# Edits at the Interface of a NifU-Type Scaffold Domain and a Small Helical Binder

The surface covered by the binder is mostly greasy, with charge at its edges. A target helix offers aromatic and aliphatic side chains, a neighboring strand and loop add a tyrosine, a cysteine and a proline, and lysine and arginine side chains stand near the rim. The target is the NifU N-terminal domain-containing protein from Gammaproteobacteria; domains of this family serve as scaffolds on which iron-sulfur clusters are assembled. The binder is a 63-residue helical miniprotein.

Every structure and every binding outcome described here was computed by a structure prediction model, not measured at the bench.

Target sequence: MKLLKNKQHDLYNTTVMDLFYRSRYCENNNKLKGVSIECKKSDVATGSILKLICKTENNKISSARYQVYGCPYLMASAEWLCETVQGKSASQLKKLKIMDLMKILSIPTERKSIILILEDVVDGIRLQL

Starting binder sequence: QMSLKELLKELRKMFLKNGFPSKFEAFFEAWEDDGTSSSKEERVIETFFEYFELMQQILEKRQ

In the starting model, binder helix 3 did much of the work. Its Leu54 lay against the target's Tyr12, Phe20 and Pro72, Tyr51 covered Cys71, Pro72 and Met75, and Glu50 formed a salt bridge with the target's Arg111. From binder helix 2, Lys23 hydrogen-bonded to the target's Ser23 and Tyr66, while Phe27, Ala30 and Trp31 lined up along the target's Tyr69. This design was the first baseline.

## 1. Trial 1: positions 22, 27 and 62

The edits were serine 22 to aspartate, phenylalanine 27 to glutamine and arginine 62 to proline. With these three edits, the affinity of the binder for the target was predicted to fall, and the baseline was kept. Beforehand, Ser22 only grazed the target's Cys26, Glu27 and Asn28, Phe27 lay against Tyr69, and Arg62 packed on and hydrogen-bonded to Tyr21. The variant's pose was too uncertain to show what replaced these contacts. One likely factor is that glutamine has no aromatic ring to set against Tyr69, but the three edits were not separated.

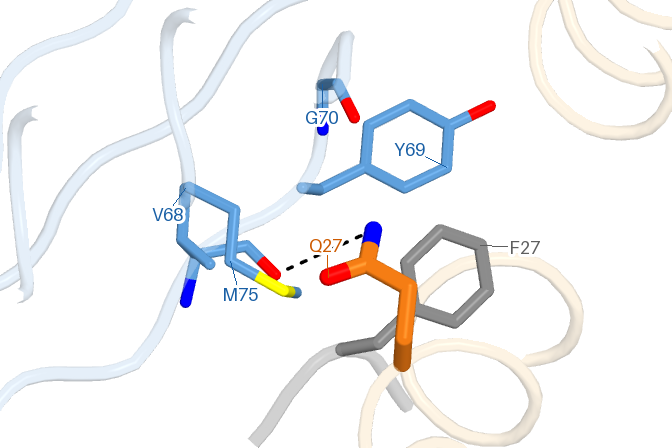
Phenylalanine 27 to glutamine in binder helix 2, with the old side chain in gray, the new one in orange and the target's Val68, Tyr69, Gly70 and Met75 in blue. Dashes in these pictures mark polar contacts in a single prediction; only those that persist from model to model count as bonds in the text.

## 2. Trial 2: positions 27 and 54

Two edits were made: phenylalanine 27 to leucine and leucine 54 to alanine. The binder carrying both was predicted to be a weaker hit than the baseline, which stayed in place. Phe27 had again been packed on the target's Tyr69, and Leu54, in helix 3, had filled the space beside Tyr12, Phe20 and Pro72. The new contacts could not be read with confidence. Alanine is much smaller than leucine, so a poorly filled greasy site at position 54 may have contributed, alongside the loss of the ring at 27.

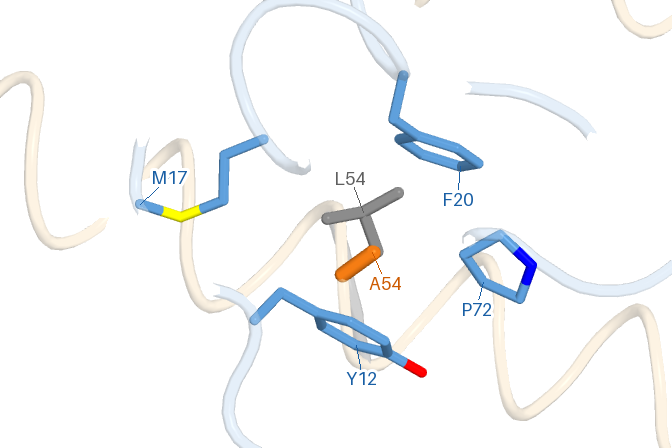
Leucine 54 to alanine in binder helix 3, beside the target's Tyr12, Met17, Phe20 and Pro72.

## 3. Trial 3: positions 30 and 46

Here alanine 30 became serine and glutamate 46 became leucine. The variant was judged likely to bind the target less avidly than the baseline, so neither edit was retained. Ala30, in helix 2, had rested on the target's Gln67, Val68 and Tyr69; Glu46, in helix 3, had no lasting contact with the target. Serine is only slightly larger than alanine but polar, which may suit this packed site less well. With no dependable pose for the variant, the contacts do not settle which edit mattered.

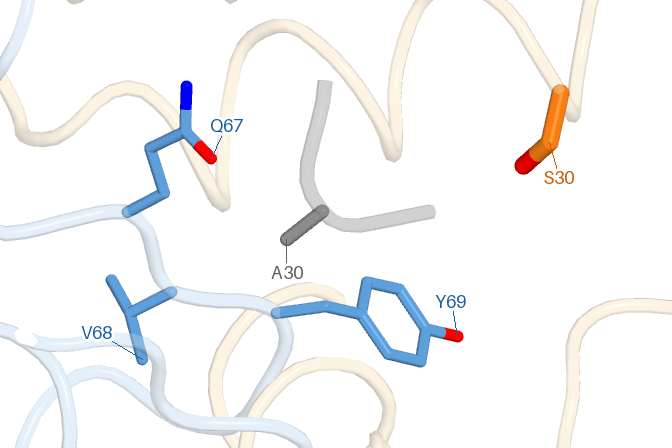
Alanine 30 to serine, with the variant laid onto the earlier design's pose, near the target's Gln67, Val68 and Tyr69.

## 4. Trial 4: positions 43 and 57

Arginine 43 was changed to tyrosine and glutamine 57 to serine. Introducing this pair into the binder was predicted to decrease its affinity for the target, and the baseline did not change. Both positions lie in helix 3. Arg43 had packed on the target's Gly47, while Gln57 had covered Leu11, Tyr12 and Met17 and its side chain had hydrogen-bonded to the backbone of Tyr12. The model did not place the new side chains reliably. Serine is far shorter than glutamine and probably could not cover the same surface.

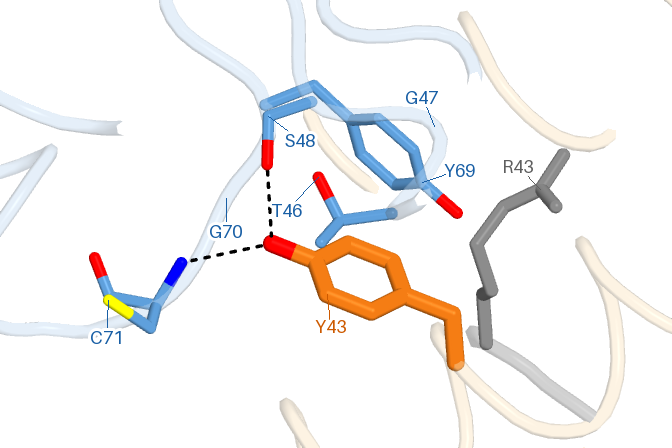
Arginine 43 to tyrosine in binder helix 3, near the target's Thr46, Gly47, Ser48, Tyr69, Gly70 and Cys71.

## 5. Trial 5: positions 34 and 54

The edits were aspartate 34 to glutamate and leucine 54 to isoleucine. With both in place, the affinity of the binder for the target was predicted to rise, and the pair was carried forward into a new baseline. Asp34, in helix 2, had only packed on the target's Ile49; Glu34 kept that contact and added a salt bridge with Lys40. Ile54 held Leu54's contacts with Tyr12, Phe20 and Pro72 and also reached Met17. Glutamate's longer side chain plausibly helped it meet the lysine, though the gain belongs to the pair.

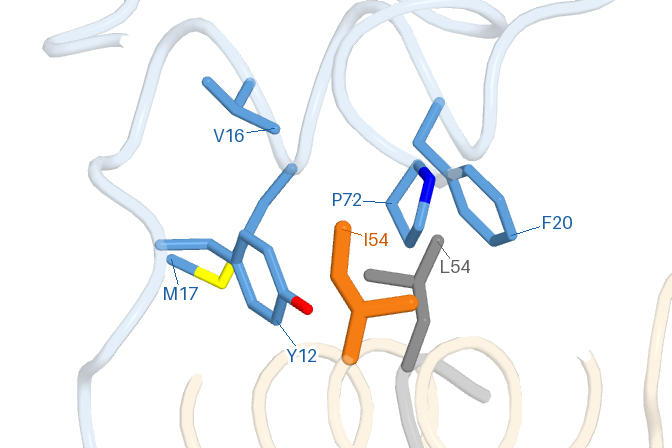
Leucine 54 to isoleucine in binder helix 3, among the target's Tyr12, Val16, Met17, Phe20 and Pro72.

## 6. Trial 6: positions 49, 50 and 54

Three helix 3 edits were combined: phenylalanine 49 to leucine, glutamate 50 to arginine and isoleucine 54 to methionine. The binder with this set was predicted to be a much weaker hit than the baseline, and none of the edits was kept. Phe49 had touched the target's Leu4, Glu50 had packed on Pro72 and paired with Arg111, and Ile54 had sat among Tyr12, Met17, Phe20 and Pro72. The variant had no trustworthy pose. Arginine at position 50 would set positive charge near Arg111, a probable source of repulsion.

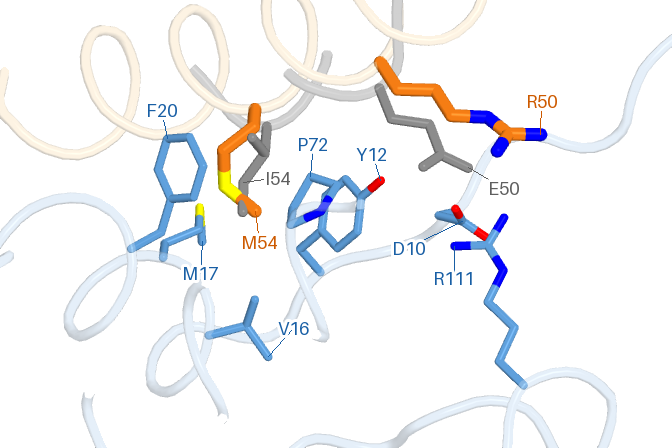
Isoleucine 54 to methionine and glutamate 50 to arginine, with the target's Asp10, Tyr12, Val16, Met17, Phe20, Pro72 and Arg111.

## 7. Trial 7: positions 40 and 53

Lysine 40 became arginine and glutamate 53 became valine. This variant was judged likely to bind the target about as well as the baseline, which was left unchanged. Residue 40 sits in a binder loop and had no steady contact with the target before or after the edit. Residue 53, in helix 3, packed on the target's Leu11 and Tyr12 as glutamate and did the same as valine. The unchanged contacts agree with the flat prediction.

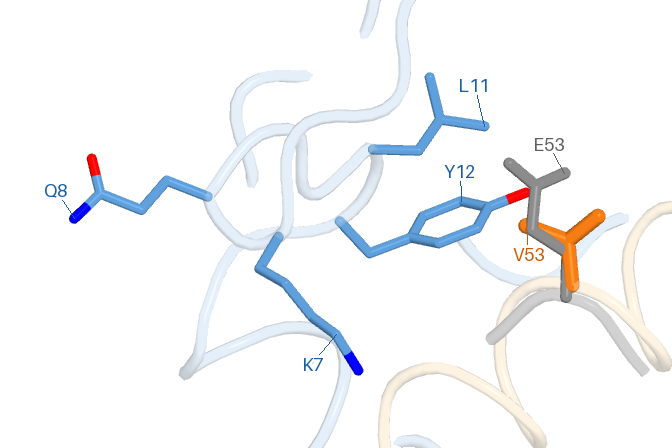
Glutamate 53 to valine in binder helix 3, near the target's Lys7, Gln8, Leu11 and Tyr12.

## 8. Trial 8: positions 39, 54 and 57

Serine 39 was changed to phenylalanine, isoleucine 54 to phenylalanine and glutamine 57 to isoleucine. Introducing the three edits into the binder was predicted to increase its affinity for the target, and all were carried forward. Ser39, in a loop, had made no steady contact; Phe39 covered the target's Val44, Gly47, Ser48, Ile49 and Tyr69. Phe54 kept the contacts of Ile54 and added Val16. Ile57 still packed on Tyr12 but gave up Gln57's contact with Asp10 and its hydrogen bonds to the backbone of Leu11 and Tyr12. The added greasy surface may have outweighed those losses.

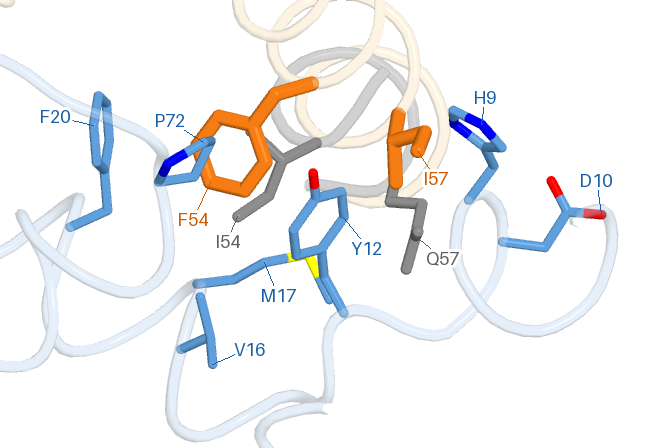
Isoleucine 54 to phenylalanine and glutamine 57 to isoleucine, near the target's His9, Asp10, Tyr12, Val16, Met17, Phe20 and Pro72.

## 9. Trial 9: positions 18 and 26

The edits were asparagine 18 to valine and alanine 26 to serine. With them, the affinity of the binder for the target was expected to rise, and both entered the new baseline. Residue 18, in helix 1, had no steady target contact in either form. Ala26, in helix 2, had only brushed the target's Cys26, Glu27, Gln67 and Val68. Ser26 made a side-chain hydrogen bond to the backbone of Glu27, while its own backbone hydrogen-bonded to Gln67. Serine's hydroxyl offers a polar contact that alanine cannot, a possible part of the gain.

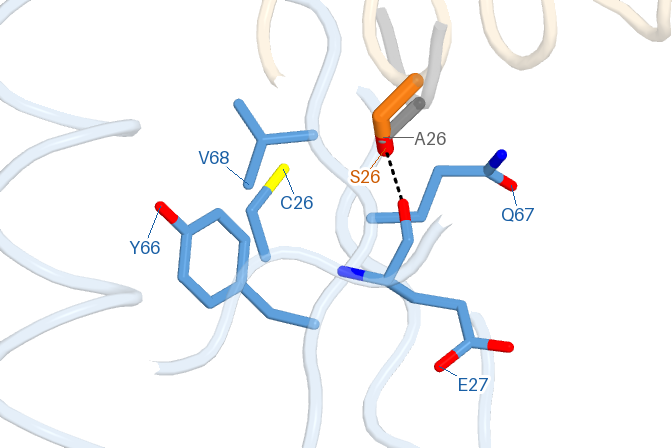
Alanine 26 to serine in binder helix 2, with the target's Cys26, Glu27, Tyr66, Gln67 and Val68.

## 10. Trial 10: positions 36 and 58

Threonine 36 became lysine and isoleucine 58 became leucine. The binder with both edits was predicted to be a stronger hit than the baseline, and it became the next one. Residue 36, near the end of helix 2, made no steady contact with the target before or after. In helix 3, Ile58 had packed on the target's Phe20 alone, whereas Leu58 met Met17, Phe20 and Tyr21. This broader greasy contact may account for some of the improvement; the contacts are silent on Lys36.

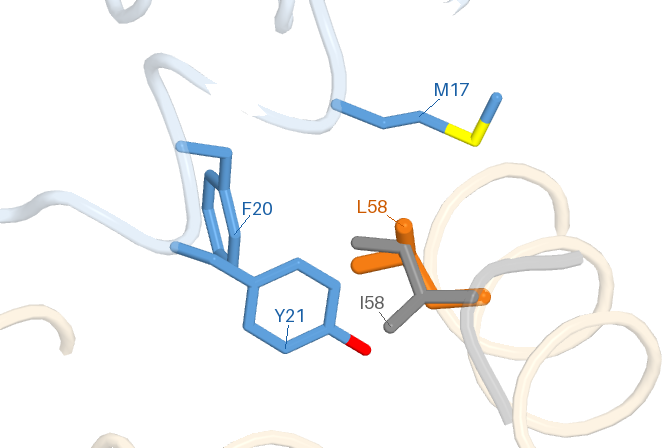
Isoleucine 58 to leucine in binder helix 3, against the target's Met17, Phe20 and Tyr21.

## 11. Trial 11: positions 27 and 50

Phenylalanine 27 was changed to tyrosine and glutamate 50 to alanine. The variant was judged likely to bind the target far less avidly than the baseline, and both edits were dropped. Tyr27 kept the packing on the target's Tyr69 and added Met75. Ala50, by contrast, merely skimmed Tyr12 and Pro72, and the salt bridge from Glu50 to Arg111 was gone. Losing that charge pair is the likelier cause, since alanine carries no charge, but the edits were tested only together.

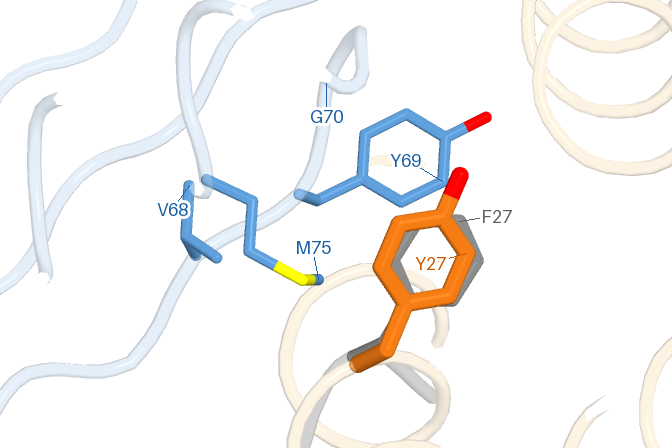
Phenylalanine 27 to tyrosine in binder helix 2, near the target's Val68, Tyr69, Gly70 and Met75.

## 12. Trial 12: positions 39 and 57

Here phenylalanine 39 became aspartate and isoleucine 57 became phenylalanine. Introducing the pair into the binder was predicted to decrease its affinity for the target, so the baseline stood. Phe39 had spread over the target's Val44, Gly47, Ser48, Ile49 and Tyr69; Asp39 scarcely met Gly47 and Tyr69. Phe57 kept Ile57's contact with Tyr12 and added His9 and Met17. A small charged side chain is a poor substitute for an aromatic one on a largely greasy patch, which probably weighed against the variant.

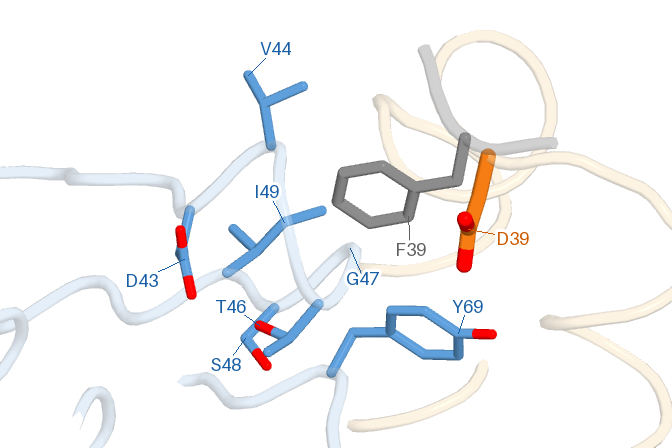
Phenylalanine 39 to aspartate in the binder loop, near the target's Asp43, Val44, Thr46, Gly47, Ser48, Ile49 and Tyr69.

## 13. Trial 13: positions 47 and 53

The helix 3 edits were threonine 47 to isoleucine and glutamate 53 to arginine. With these, the affinity of the binder for the target was predicted to stay about where it was, and the baseline was retained. Thr47 had packed on the target's Tyr69 and Gly70; Ile47 did so too and added Cys71. Residue 53 no longer had a steady target contact in the baseline, and arginine did not create one. The small gain in packing at 47 brought no clear predicted benefit.

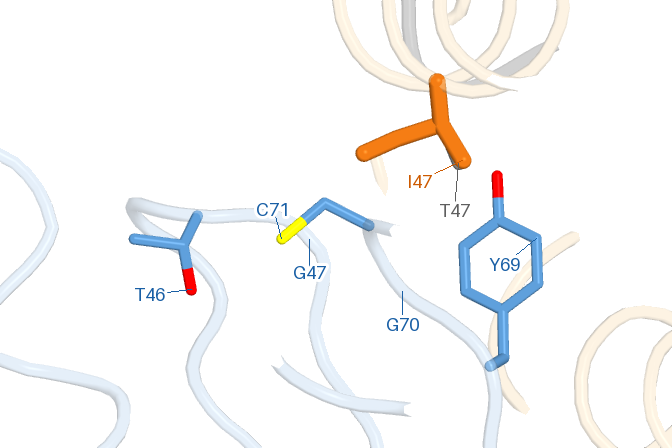
Threonine 47 to isoleucine in binder helix 3, beside the target's Thr46, Gly47, Tyr69, Gly70 and Cys71.

## 14. Trial 14: positions 22, 34 and 44

Serine 22 and glutamate 34 were both changed to arginine, and valine 44 to tyrosine. The binder with all three was predicted to be a much weaker hit than the baseline, and none was adopted. Glu34 had paired with the target's Lys40, hydrogen-bonded to Ser42 and packed on Ile49; Arg34 kept only the packing. Arg22 touched the target as lightly as Ser22 had, and Tyr44 gained packing on Tyr69. Putting positive charge near Lys40 in place of an attractive partner is the most plausible reason for the decline.

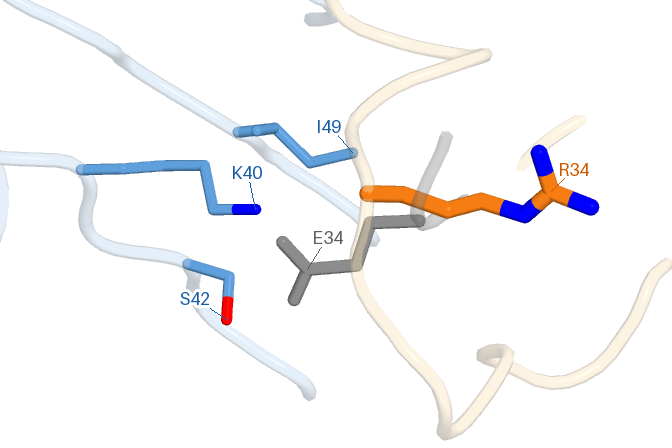
Glutamate 34 to arginine in binder helix 2, near the target's Lys40, Ser42 and Ile49.

## 15. Trial 15: positions 20 and 51

Phenylalanine 20 became leucine and tyrosine 51 became valine. The variant was judged likely to bind the target more avidly than the baseline, and both edits were carried forward. In the loop after helix 1, Leu20 kept the packing on the target's Phe20 and Tyr21 but lost Ser23. In helix 3, Tyr51 had hydrogen-bonded to the backbone of Gly70 and Cys71 and packed on Gly70, Cys71, Pro72 and Met75; Val51 kept only Pro72. Direct contacts therefore do not explain the predicted gain.

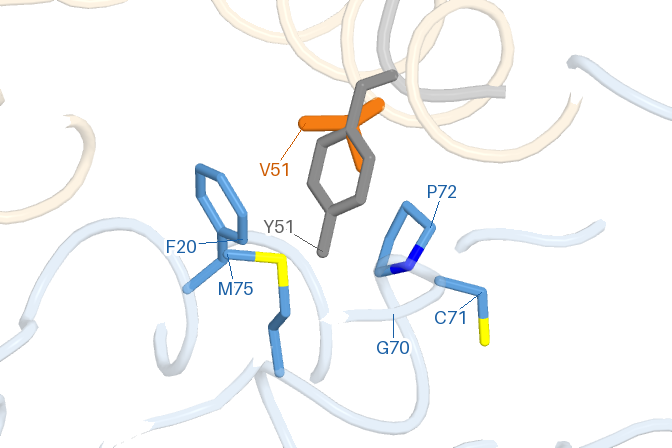
Tyrosine 51 to valine in binder helix 3, near the target's Phe20, Gly70, Cys71, Pro72 and Met75.

## 16. Trial 16: positions 35 and 62

The edits were glycine 35 to alanine and arginine 62 to leucine. Introducing them into the binder was predicted to decrease its affinity for the target sharply, and the baseline was left as it was. Gly35, in helix 2, had just touched the target's Ile49, while Ala35 packed on Tyr69. Arg62, in helix 3, had no steady contact by this stage, while Leu62 packed on Tyr21. Elsewhere, Lys23, Val51 and Leu58 each lost a contact. Those losses look too modest to explain so large a drop.

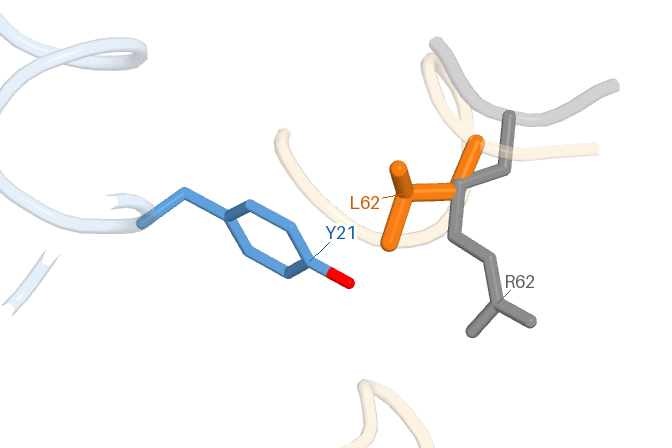
Arginine 62 to leucine in binder helix 3, beside the target's Tyr21.

## The best design and what this target wants

The overall best was the baseline set in trial 15, predicted to bind far better than the starting design.

Final binder sequence: QMSLKELLKELRKMFLKVGLPSKFESFFEAWEDEGKSSFKEERVIETFFEVFEFMQILLEKRQ

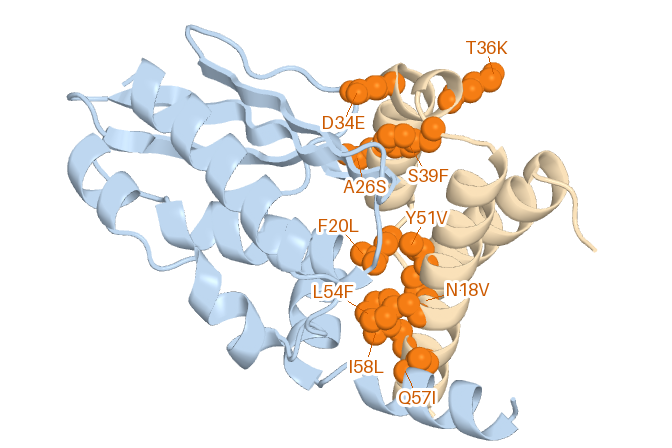
The whole final complex, with the target in pale blue, the binder in pale orange and the side chains that differ from the start shown as orange spheres.

The predictions favor a broad greasy face on binder helix 3. Position 54 sits among the target's Tyr12, Val16, Met17, Phe20 and Pro72, and a large hydrophobic side chain, phenylalanine in the best design, appears to suit it; alanine and methionine appeared only in variants that declined. Leucine at 58 and isoleucine at 57 extend this face. In the loop, phenylalanine at 39 covers the patch around Gly47, Ile49 and Tyr69, where aspartate lost most of the contact.

Charge seems to matter at two rim positions. Glutamate at 50 faces Arg111, and glutamate at 34 faces Lys40. Replacing Glu50 with arginine or alanine, or Glu34 with arginine, came with large predicted losses, always alongside other edits. Keeping both acidic, and keeping positive charge away from them, is the favored course.

On helix 2, phenylalanine at 27 is best left alone: glutamine, leucine and tyrosine all came with declines, though never by themselves. Serine at 26 and alanine at 30 fit the strand beside them, and Lys23 supplies hydrogen bonds to Ser23 and Tyr66. Position 53 tolerated valine and arginine, and position 47 tolerated isoleucine, without clear benefit. Valine at 51 is a reminder that more contacts do not always mean a better prediction, and the joint change at 35 and 62 is best avoided even though its cause is unclear.